Biochemist: The target is an isochorismatase-like domain-containing protein from Opisthorchis.

Target sequence: MLPRAGKLVLSRTALLVCDLQEKFRTNIAHFQAVTEVSGRLLKAARILGMRTVVTEMYPKGLGHTVPELGDLSGIPVIPKTSFTMCTEEVNSTLEFGKQVDAVLLCGIEAHVCVQATALDLVERGVHVHCIVDACSSRNMVDRFHMDPF

Starting minibinder: GDEEDVFFYAFFGDDPDGPPVGVINFDELLEELIKRLDPDDPESRKKREELEALRNDEDYARMDEEDTRRTREEFKEDFRRALRRLRRR

Predicted starting complex, target first:
């Protein structure tokens, strides 16, 4: 049975931060606010000793995680080229369905990478909490670049 | 199979059959995290104070309630659209 909303066992919860990178600063609605709230989520995760992973989409072309996200010491920053964060490296780091059965999810883009991640986690029996004021999407041109179908 | 236009996972709270995906804002999340700390453990009390300090800082950028609501609605609609495209293929 999948976890329901509101269930969080702190020792079995992870924070996933999706693709808050330099090249997205100017074309993501509310980028400053999303980054600020995501940085506060990172601080909360450290206070609680919560497992955290940060991903970067194609950092060679899109830049690295923005410094305003805050201190990433000791946090895996995992590059990917897939929309979903559920790559082999992330899965092996967190062991979804075994060590981690709940996820706090934030980052960009809400309708692309964040959604793809949420769907994959649900398939693995992981309860997902999307932190809505820490997620956003591009303005009017983003669907052309971020919808491969 | 053509009646499966709408999918539940991005619209938590709209469908009693299965919202395995929650949509929550930062303030609500902090409250849930704080509730899960053992009130009888001194380390947990200190963590509670630190978490409450993050919430009480008036001076950080964030979406107002209207922008938050709009972002939530856009997220749900885009997710529905993406699911329809995948199912049509």
């Amino acid at each position: 049975m999948l976890p329901r909303a509101g269930k969080l066992v702190l020792s079995r919860t992870a924070l996933l931060v999706c693709d808050l990178q330099e090249k997205f600063r100017t074309n993501i609605a509310h980028f400053q606010a999303v980054t600020e709230v995501s940085g506060r989520l990172l601080k909360a995760a450290r206070i609680l000793g919560m497992r955290t992973v940060v991903t970067e989409m194609y950092p060679k072309g899109l830049g690295h995680t923005v410094p305003e996200l805050g201190d990433l010491s000791g946090i895996p920053v995992i590059p990917k080229t897939s929309f979903t964060m559920c790559t082999e490296e992330v899965n092996s780091t967190l062991e979804f369905g075994k060590q981690v059965d709940a996820v706090l999810l934030c980052g960009i883009e809400a309708h692309v990478c964040v959604q793809a991640t949420a769907l994959d986690l649900v398939e693995r029996g992981v309860h997902v909490h999307c932190i809505v004021d820490a997620c956003s999407s591009r303005n009017m041109v983003d669907r052309f670049h971020m919808d491969p179908f | 199979g053509d009646e499966e236009d709408v999918f539940f996972y991005a619209f938590f709270g709209d469908d009693p059959d299965g919202p395995p995906v929650g949509v929550i804002n930062f303030d609500e999340l902090l409250e849930e995290l704080i509730k899960r700390l053992d009130p009888d453990d001194p380390e947990s009390r200190k963590k509670r104070e630190e978490l409450e300090a993050l919430r009480n800082d008036e001076d950080y950028a964030r979406m107002d309630e209207e922008d938050t609501r709009r972002t939530r609605e856009e997220f749900k609609e885009d997710f529905r659209r993406a699911l329809r495209r995948l199912r049509r293929r």

Structural biologist: All structures and outcomes here are computed predictions, with no experimental test behind them.

Biochemist: What does the binder swap F26Y do?

Structural biologist: Predicted affinity is higher, and this mutant becomes the current lead. The ring, in helix 2, still rests against target V37, R40 and L41, and its backbone still bonds to target D133. Tyrosine adds a hydrogen bond to R40, so it plausibly gains a polar contact without sacrificing packing.

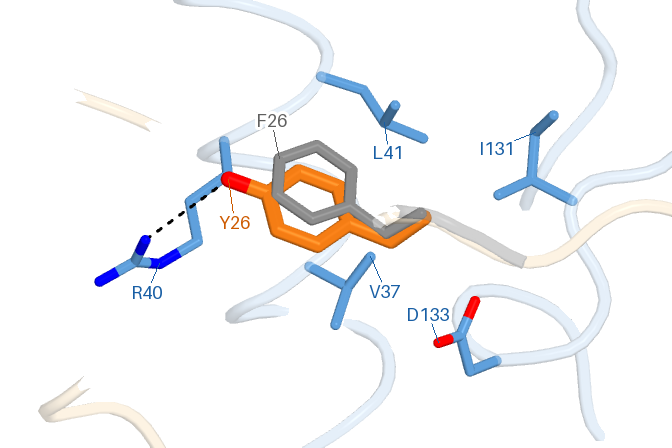
F26Y beside target V37, R40 and L41, with the old side chain gray, the new one orange and target residues blue. Only one of the repeated predictions is pictured each time, with dashes for its possible hydrogen bonds; the description keeps to bonds found in a majority of the models.

Biochemist: And K47F, in helix 3?

Structural biologist: It is far inferior by the score. Lysine lies against target I47, whereas phenylalanine also reaches K43 and A44. The binder shifts, and its R36 loses hold of target L8. The rigid ring may be too bulky for the original fit.

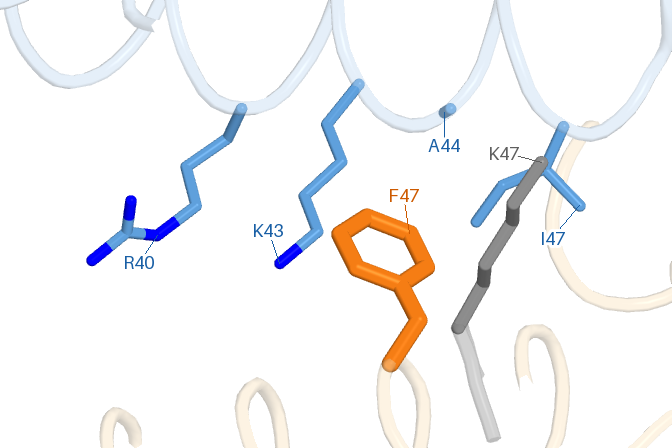
K47F near target K43, A44 and I47, with the old binder overlaid on the new pose.

Biochemist: What about E32A?

Structural biologist: Predicted affinity is essentially unchanged. Neither side chain at this helix 2 position touches the target consistently. Ties are not carried forward, so E32 stays.

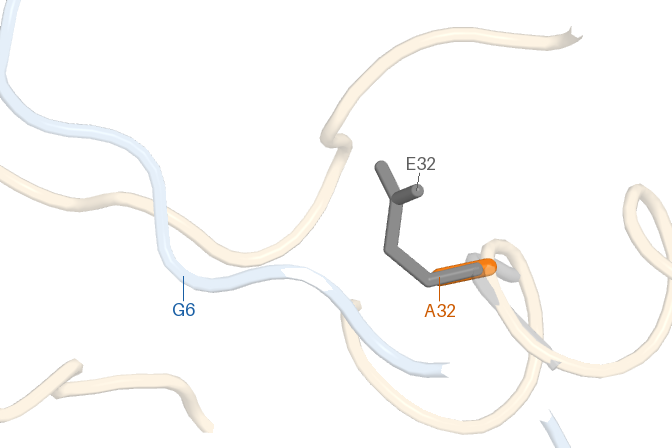
E32A with target G6.

Biochemist: How does R36W + E74F + L86A fare?

Structural biologist: It ties with the current lead. Binder W36 keeps the hydrogen bond to target L8's backbone and adds contact with V9. In helix 4, F74 trades a salt bridge with target R143 for packing against A110 and H111, while A86 loses target L119. The pose moves, and gains may offset losses.

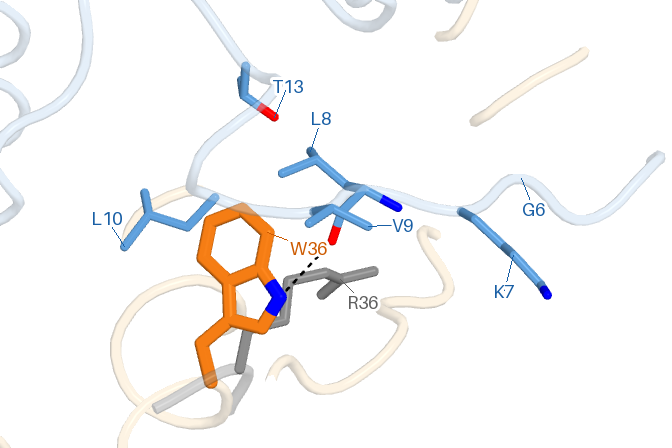
R36W beside target L8, V9 and L10.

Biochemist: What happens with A10F + D14L + V21I?

Structural biologist: Predicted affinity is lower. Binder F10 loses alanine's contact with target A5, and loop position 14 remains unengaged. In strand 2, I21 meets target V122 instead of V128, and the binder repositions. Larger side chains may fit these strands poorly, but no swap can be blamed individually.

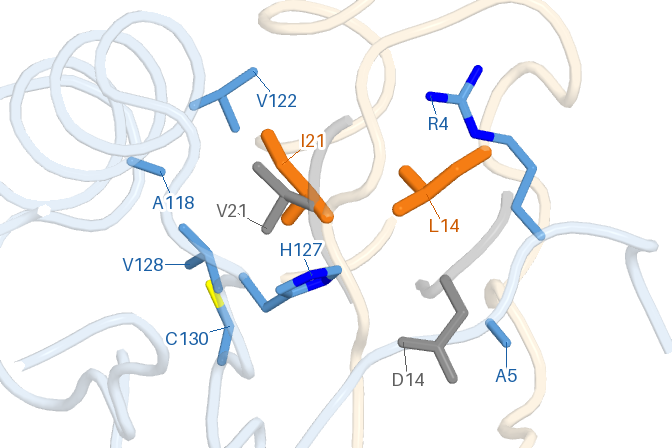
V21I + D14L, with target residues including V122 and V128.

Biochemist: And I24W + R36K + E74V?

Structural biologist: The score hardly moves. Binder W24 keeps its backbone pairing with target C130 and V132, reaches A5 and hydrogen-bonds to H129. Perhaps cancelling that, binder K36 loses the bond to target L8, and V74 touches target R143 without a salt bridge.

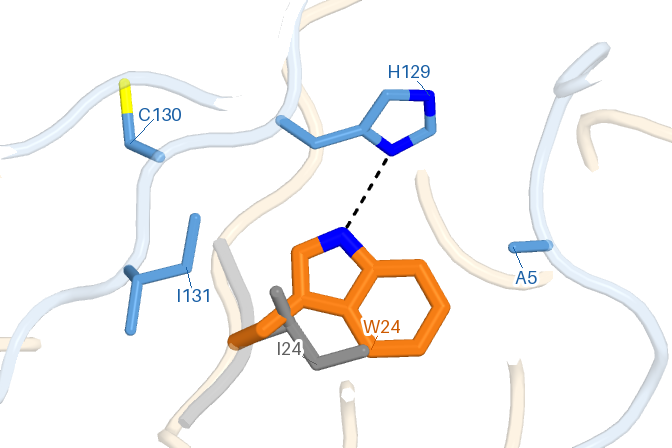
I24W beside target A5, H129 and C130.

Biochemist: What comes of G22I + D67S + L86F?

Structural biologist: This mutant is level by the score. Binder I22 preserves glycine's backbone bonds to target V128 and C130 and adds contact with H129, so there appears to be room for a side chain. In helix 4, S67 only grazes target H30, and F86 gives up target L119.

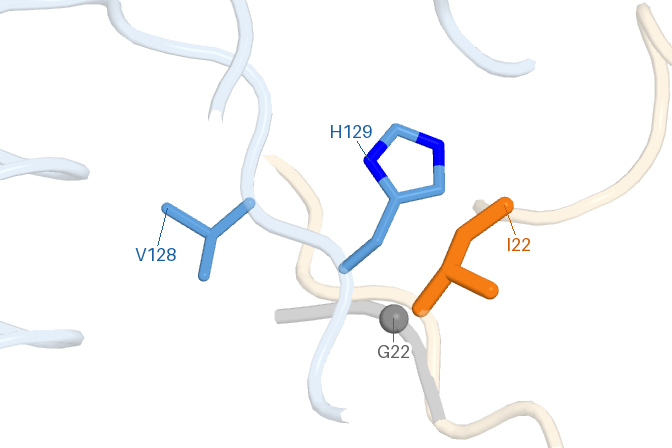
G22I beside target V128 and H129.

Biochemist: How about E3D + P20L + T71M?

Structural biologist: It is superior by the score, so all three swaps join F26Y in the current lead. Where proline touches target V122, leucine lies against R4, A5 and G6, with a backbone bond to H127. The neighbouring binder loop residues P16 and G18 gain backbone bonds to target R4. Binder position 3 stays unengaged, and M71 contacts target V132 more lightly than threonine does. Replacing the rigid proline may let the loop settle against the target's N-terminal stretch, though that swap is never isolated.

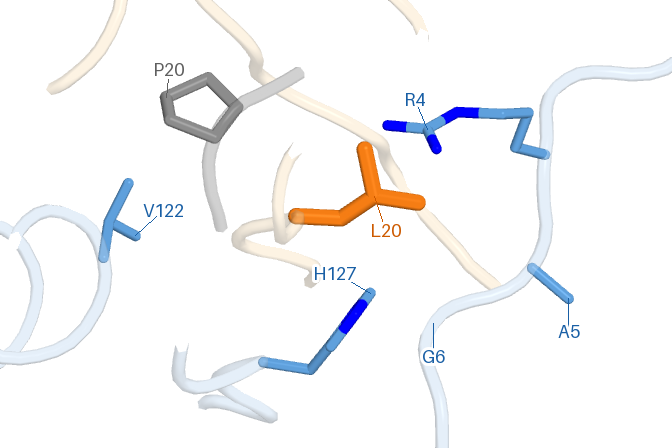
P20L among target R4, A5, G6, V122 and H127.

Biochemist: What does A82V do in helix 4?

Structural biologist: Predicted affinity stays about the same. Alanine brushes target Q115 and L119, and valine sits more firmly against L119 without evident benefit.

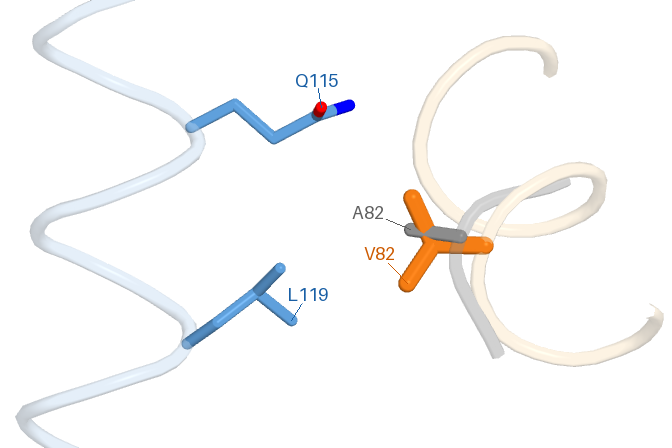
A82V beside target Q115 and L119.

Biochemist: And F7Y, in helix 1?

Structural biologist: It matches the current lead by the score. Phenylalanine has no lasting contact, while tyrosine meets target A5 and G6 and hydrogen-bonds to H129. The contacts don't explain why this brings no gain.

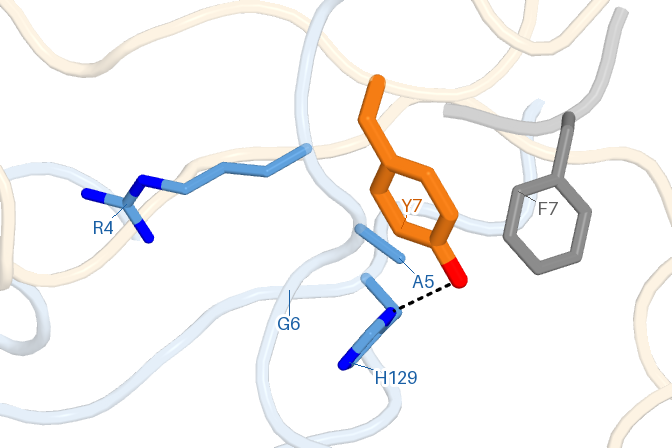
F7Y near target A5, G6 and H129, with the old binder overlaid on the new pose.

Biochemist: Where does A10P + F75M + D78V land?

Structural biologist: About level by the score. In helix 4, M75 retains target C130, V132 and C135 but loses the ring's reach to A110 and V114. Binder V78 exchanges a backbone bond to target Q115 for packing against H111 and Q115, possibly compensating. Binder P10 loses only a faint contact with target R4.

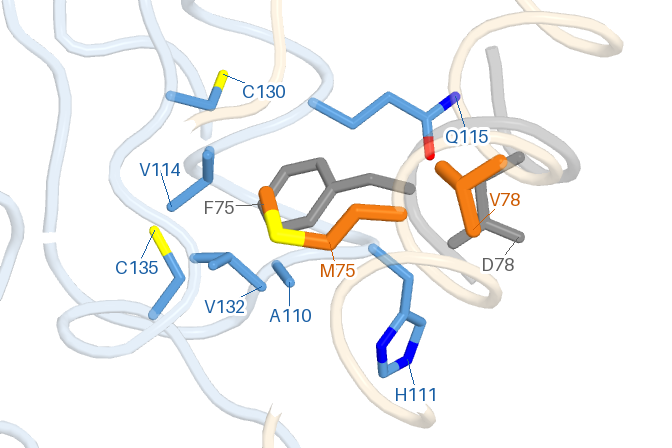
F75M + D78V near target H111, V114, Q115 and C130.

Biochemist: What about E4V?

Structural biologist: There is no real change in predicted affinity. This helix 1 glutamate merely skims target L2, and valine finds no regular partner, so little seems at stake.

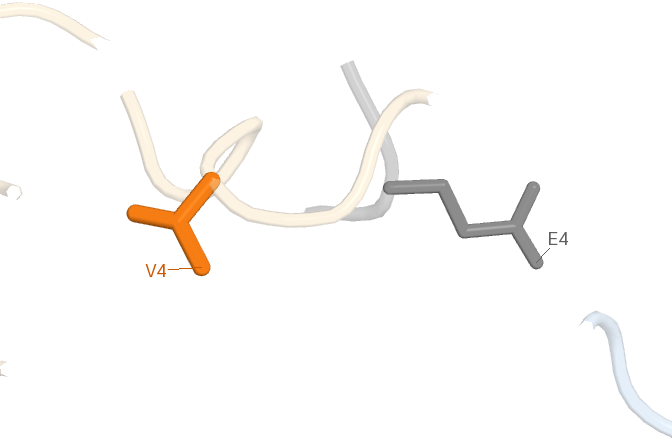
E4V, with the old binder overlaid on the new pose and no target residue close enough to draw.

Biochemist: And N25T?

Structural biologist: The two designs are comparable by the score. Just after strand 2, asparagine lightly touches target I131, V132 and D133, while the similarly small, polar threonine settles against D133.

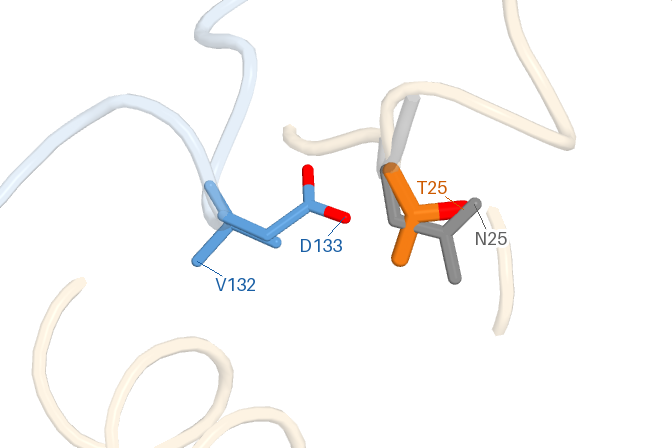
N25T beside target V132 and D133.

Biochemist: What about the combination N25T + A61P + D67E?

Structural biologist: Predicted affinity holds steady. Binder T25 makes only light contacts here. Loop residue P61 adds target E36 to Q32, and binder E67 adds a hydrogen bond to its existing partner, target H30. These polar surroundings appear tolerant of change.

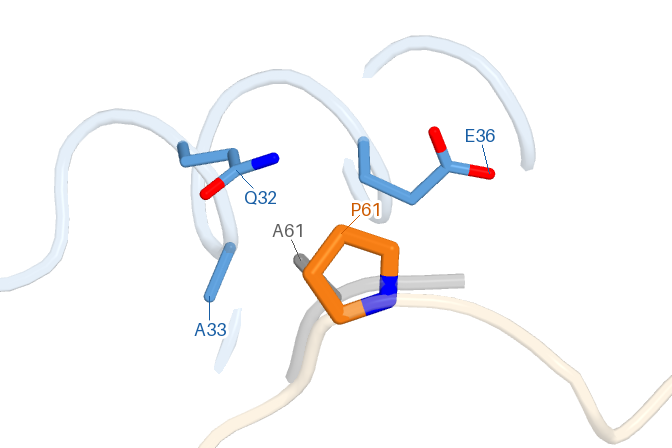
A61P beside target Q32, A33 and E36.

Biochemist: How does L54T + Y60D + M71R compare?

Structural biologist: It is inferior by the score. Binder T54 loses leucine's packing against target R40, K43 and A44. Binder D60 forms a salt bridge with target R40, but gives up the ring's packing and puts negative charge near target E36. Binder R71 gains a hydrogen bond to target S136. Lost cover over the target helix and charge repulsion probably outweigh the new bonds, though the swaps' effects cannot be separated.

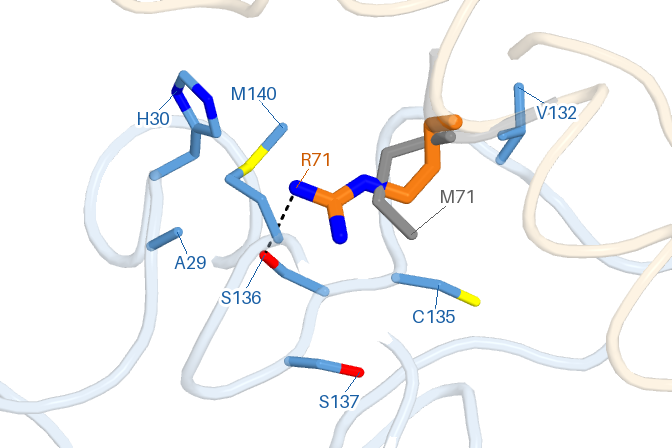
M71R near target V132 and S136.

Biochemist: And G18E + P19M + Y26Q?

Structural biologist: This mutant has lower predicted affinity. The binder loop loses its backbone bonds to target R4, and its M19 lacks proline's contacts with target G125, V126 and H127. Binder Q26 hydrogen-bonds to target R40 and D133 but no longer reaches L41. The disturbed loop, the missing ring or both could be responsible.

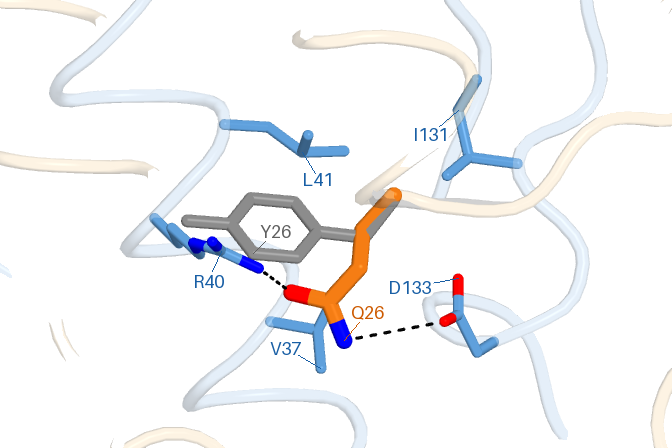
Y26Q among target V37, R40, L41 and D133.

Biochemist: What does L20T + L51I + A82M give?

Structural biologist: A tie by the score. Binder T20 keeps its backbone pairing with target V128 but loses R4, A5, G6 and the H127 bond. Binder I51 covers target A44, I47 and L48 as leucine does, and M82 presses more closely on target Q115 and L119. Either that compensates, or position 20 benefits more from losing proline than from gaining leucine.

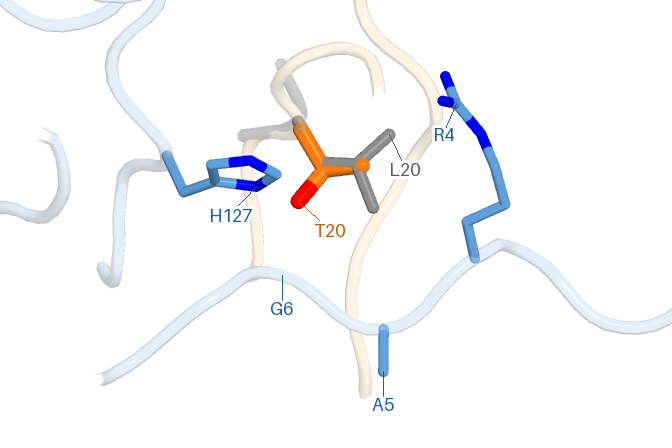
L20T near target R4, A5, G6 and H127.

Biochemist: Which design is best overall?

Structural biologist: The one carrying E3D + P20L + F26Y + T71M. Its predicted affinity is higher than the starting design's, and its interface is modelled with confidence.

Final sequence: GDDEDVFFYAFFGDDPDGPLVGVINYDELLEELIKRLDPDDPESRKKREELEALRNDEDYARMDEEDTRRMREEFKEDFRRALRRLRRR

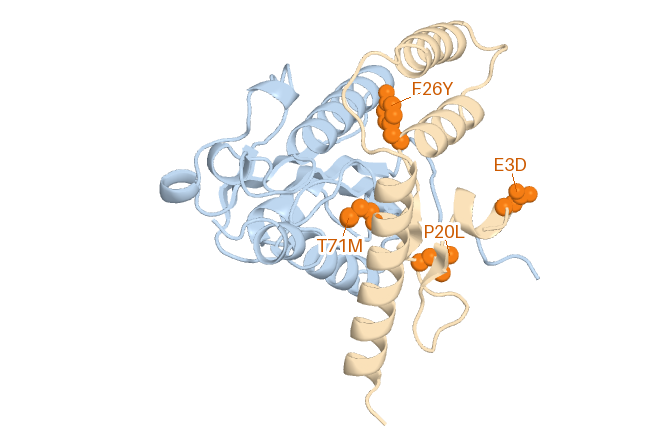
The final complex, with the target pale blue, the binder pale orange and side chains that differ from the start as orange spheres.

Biochemist: So what does this target want from a binder?

Structural biologist: The predictions favor a strand whose positions 22 and 24 pair through the backbone with target V128, C130 and V132, with latitude in their side chains. The preceding loop does best with G18, P19 and probably something other than proline at 20, though that evidence comes from combined swaps.

Against the target helix spanning E36 to L48, they favor tyrosine at binder positions 26 and 60, aliphatic side chains at 51 and 54, and a flexible lysine at 47. Y26 keeps its packing in the final model, but not its hydrogen bond to target R40. Binder F75 and F79 cover a hydrophobic patch around target V114, A118 and L119, with methionine tolerated at 75 in one combination.

Above all, the predictions argue against phenylalanine at 47. Less certainly, they discourage enlarging 10 and 21 together, or putting smaller polar residues at 26, 54 and 60, especially an acid near target E36. Extra contacts alone seldom raise predicted affinity.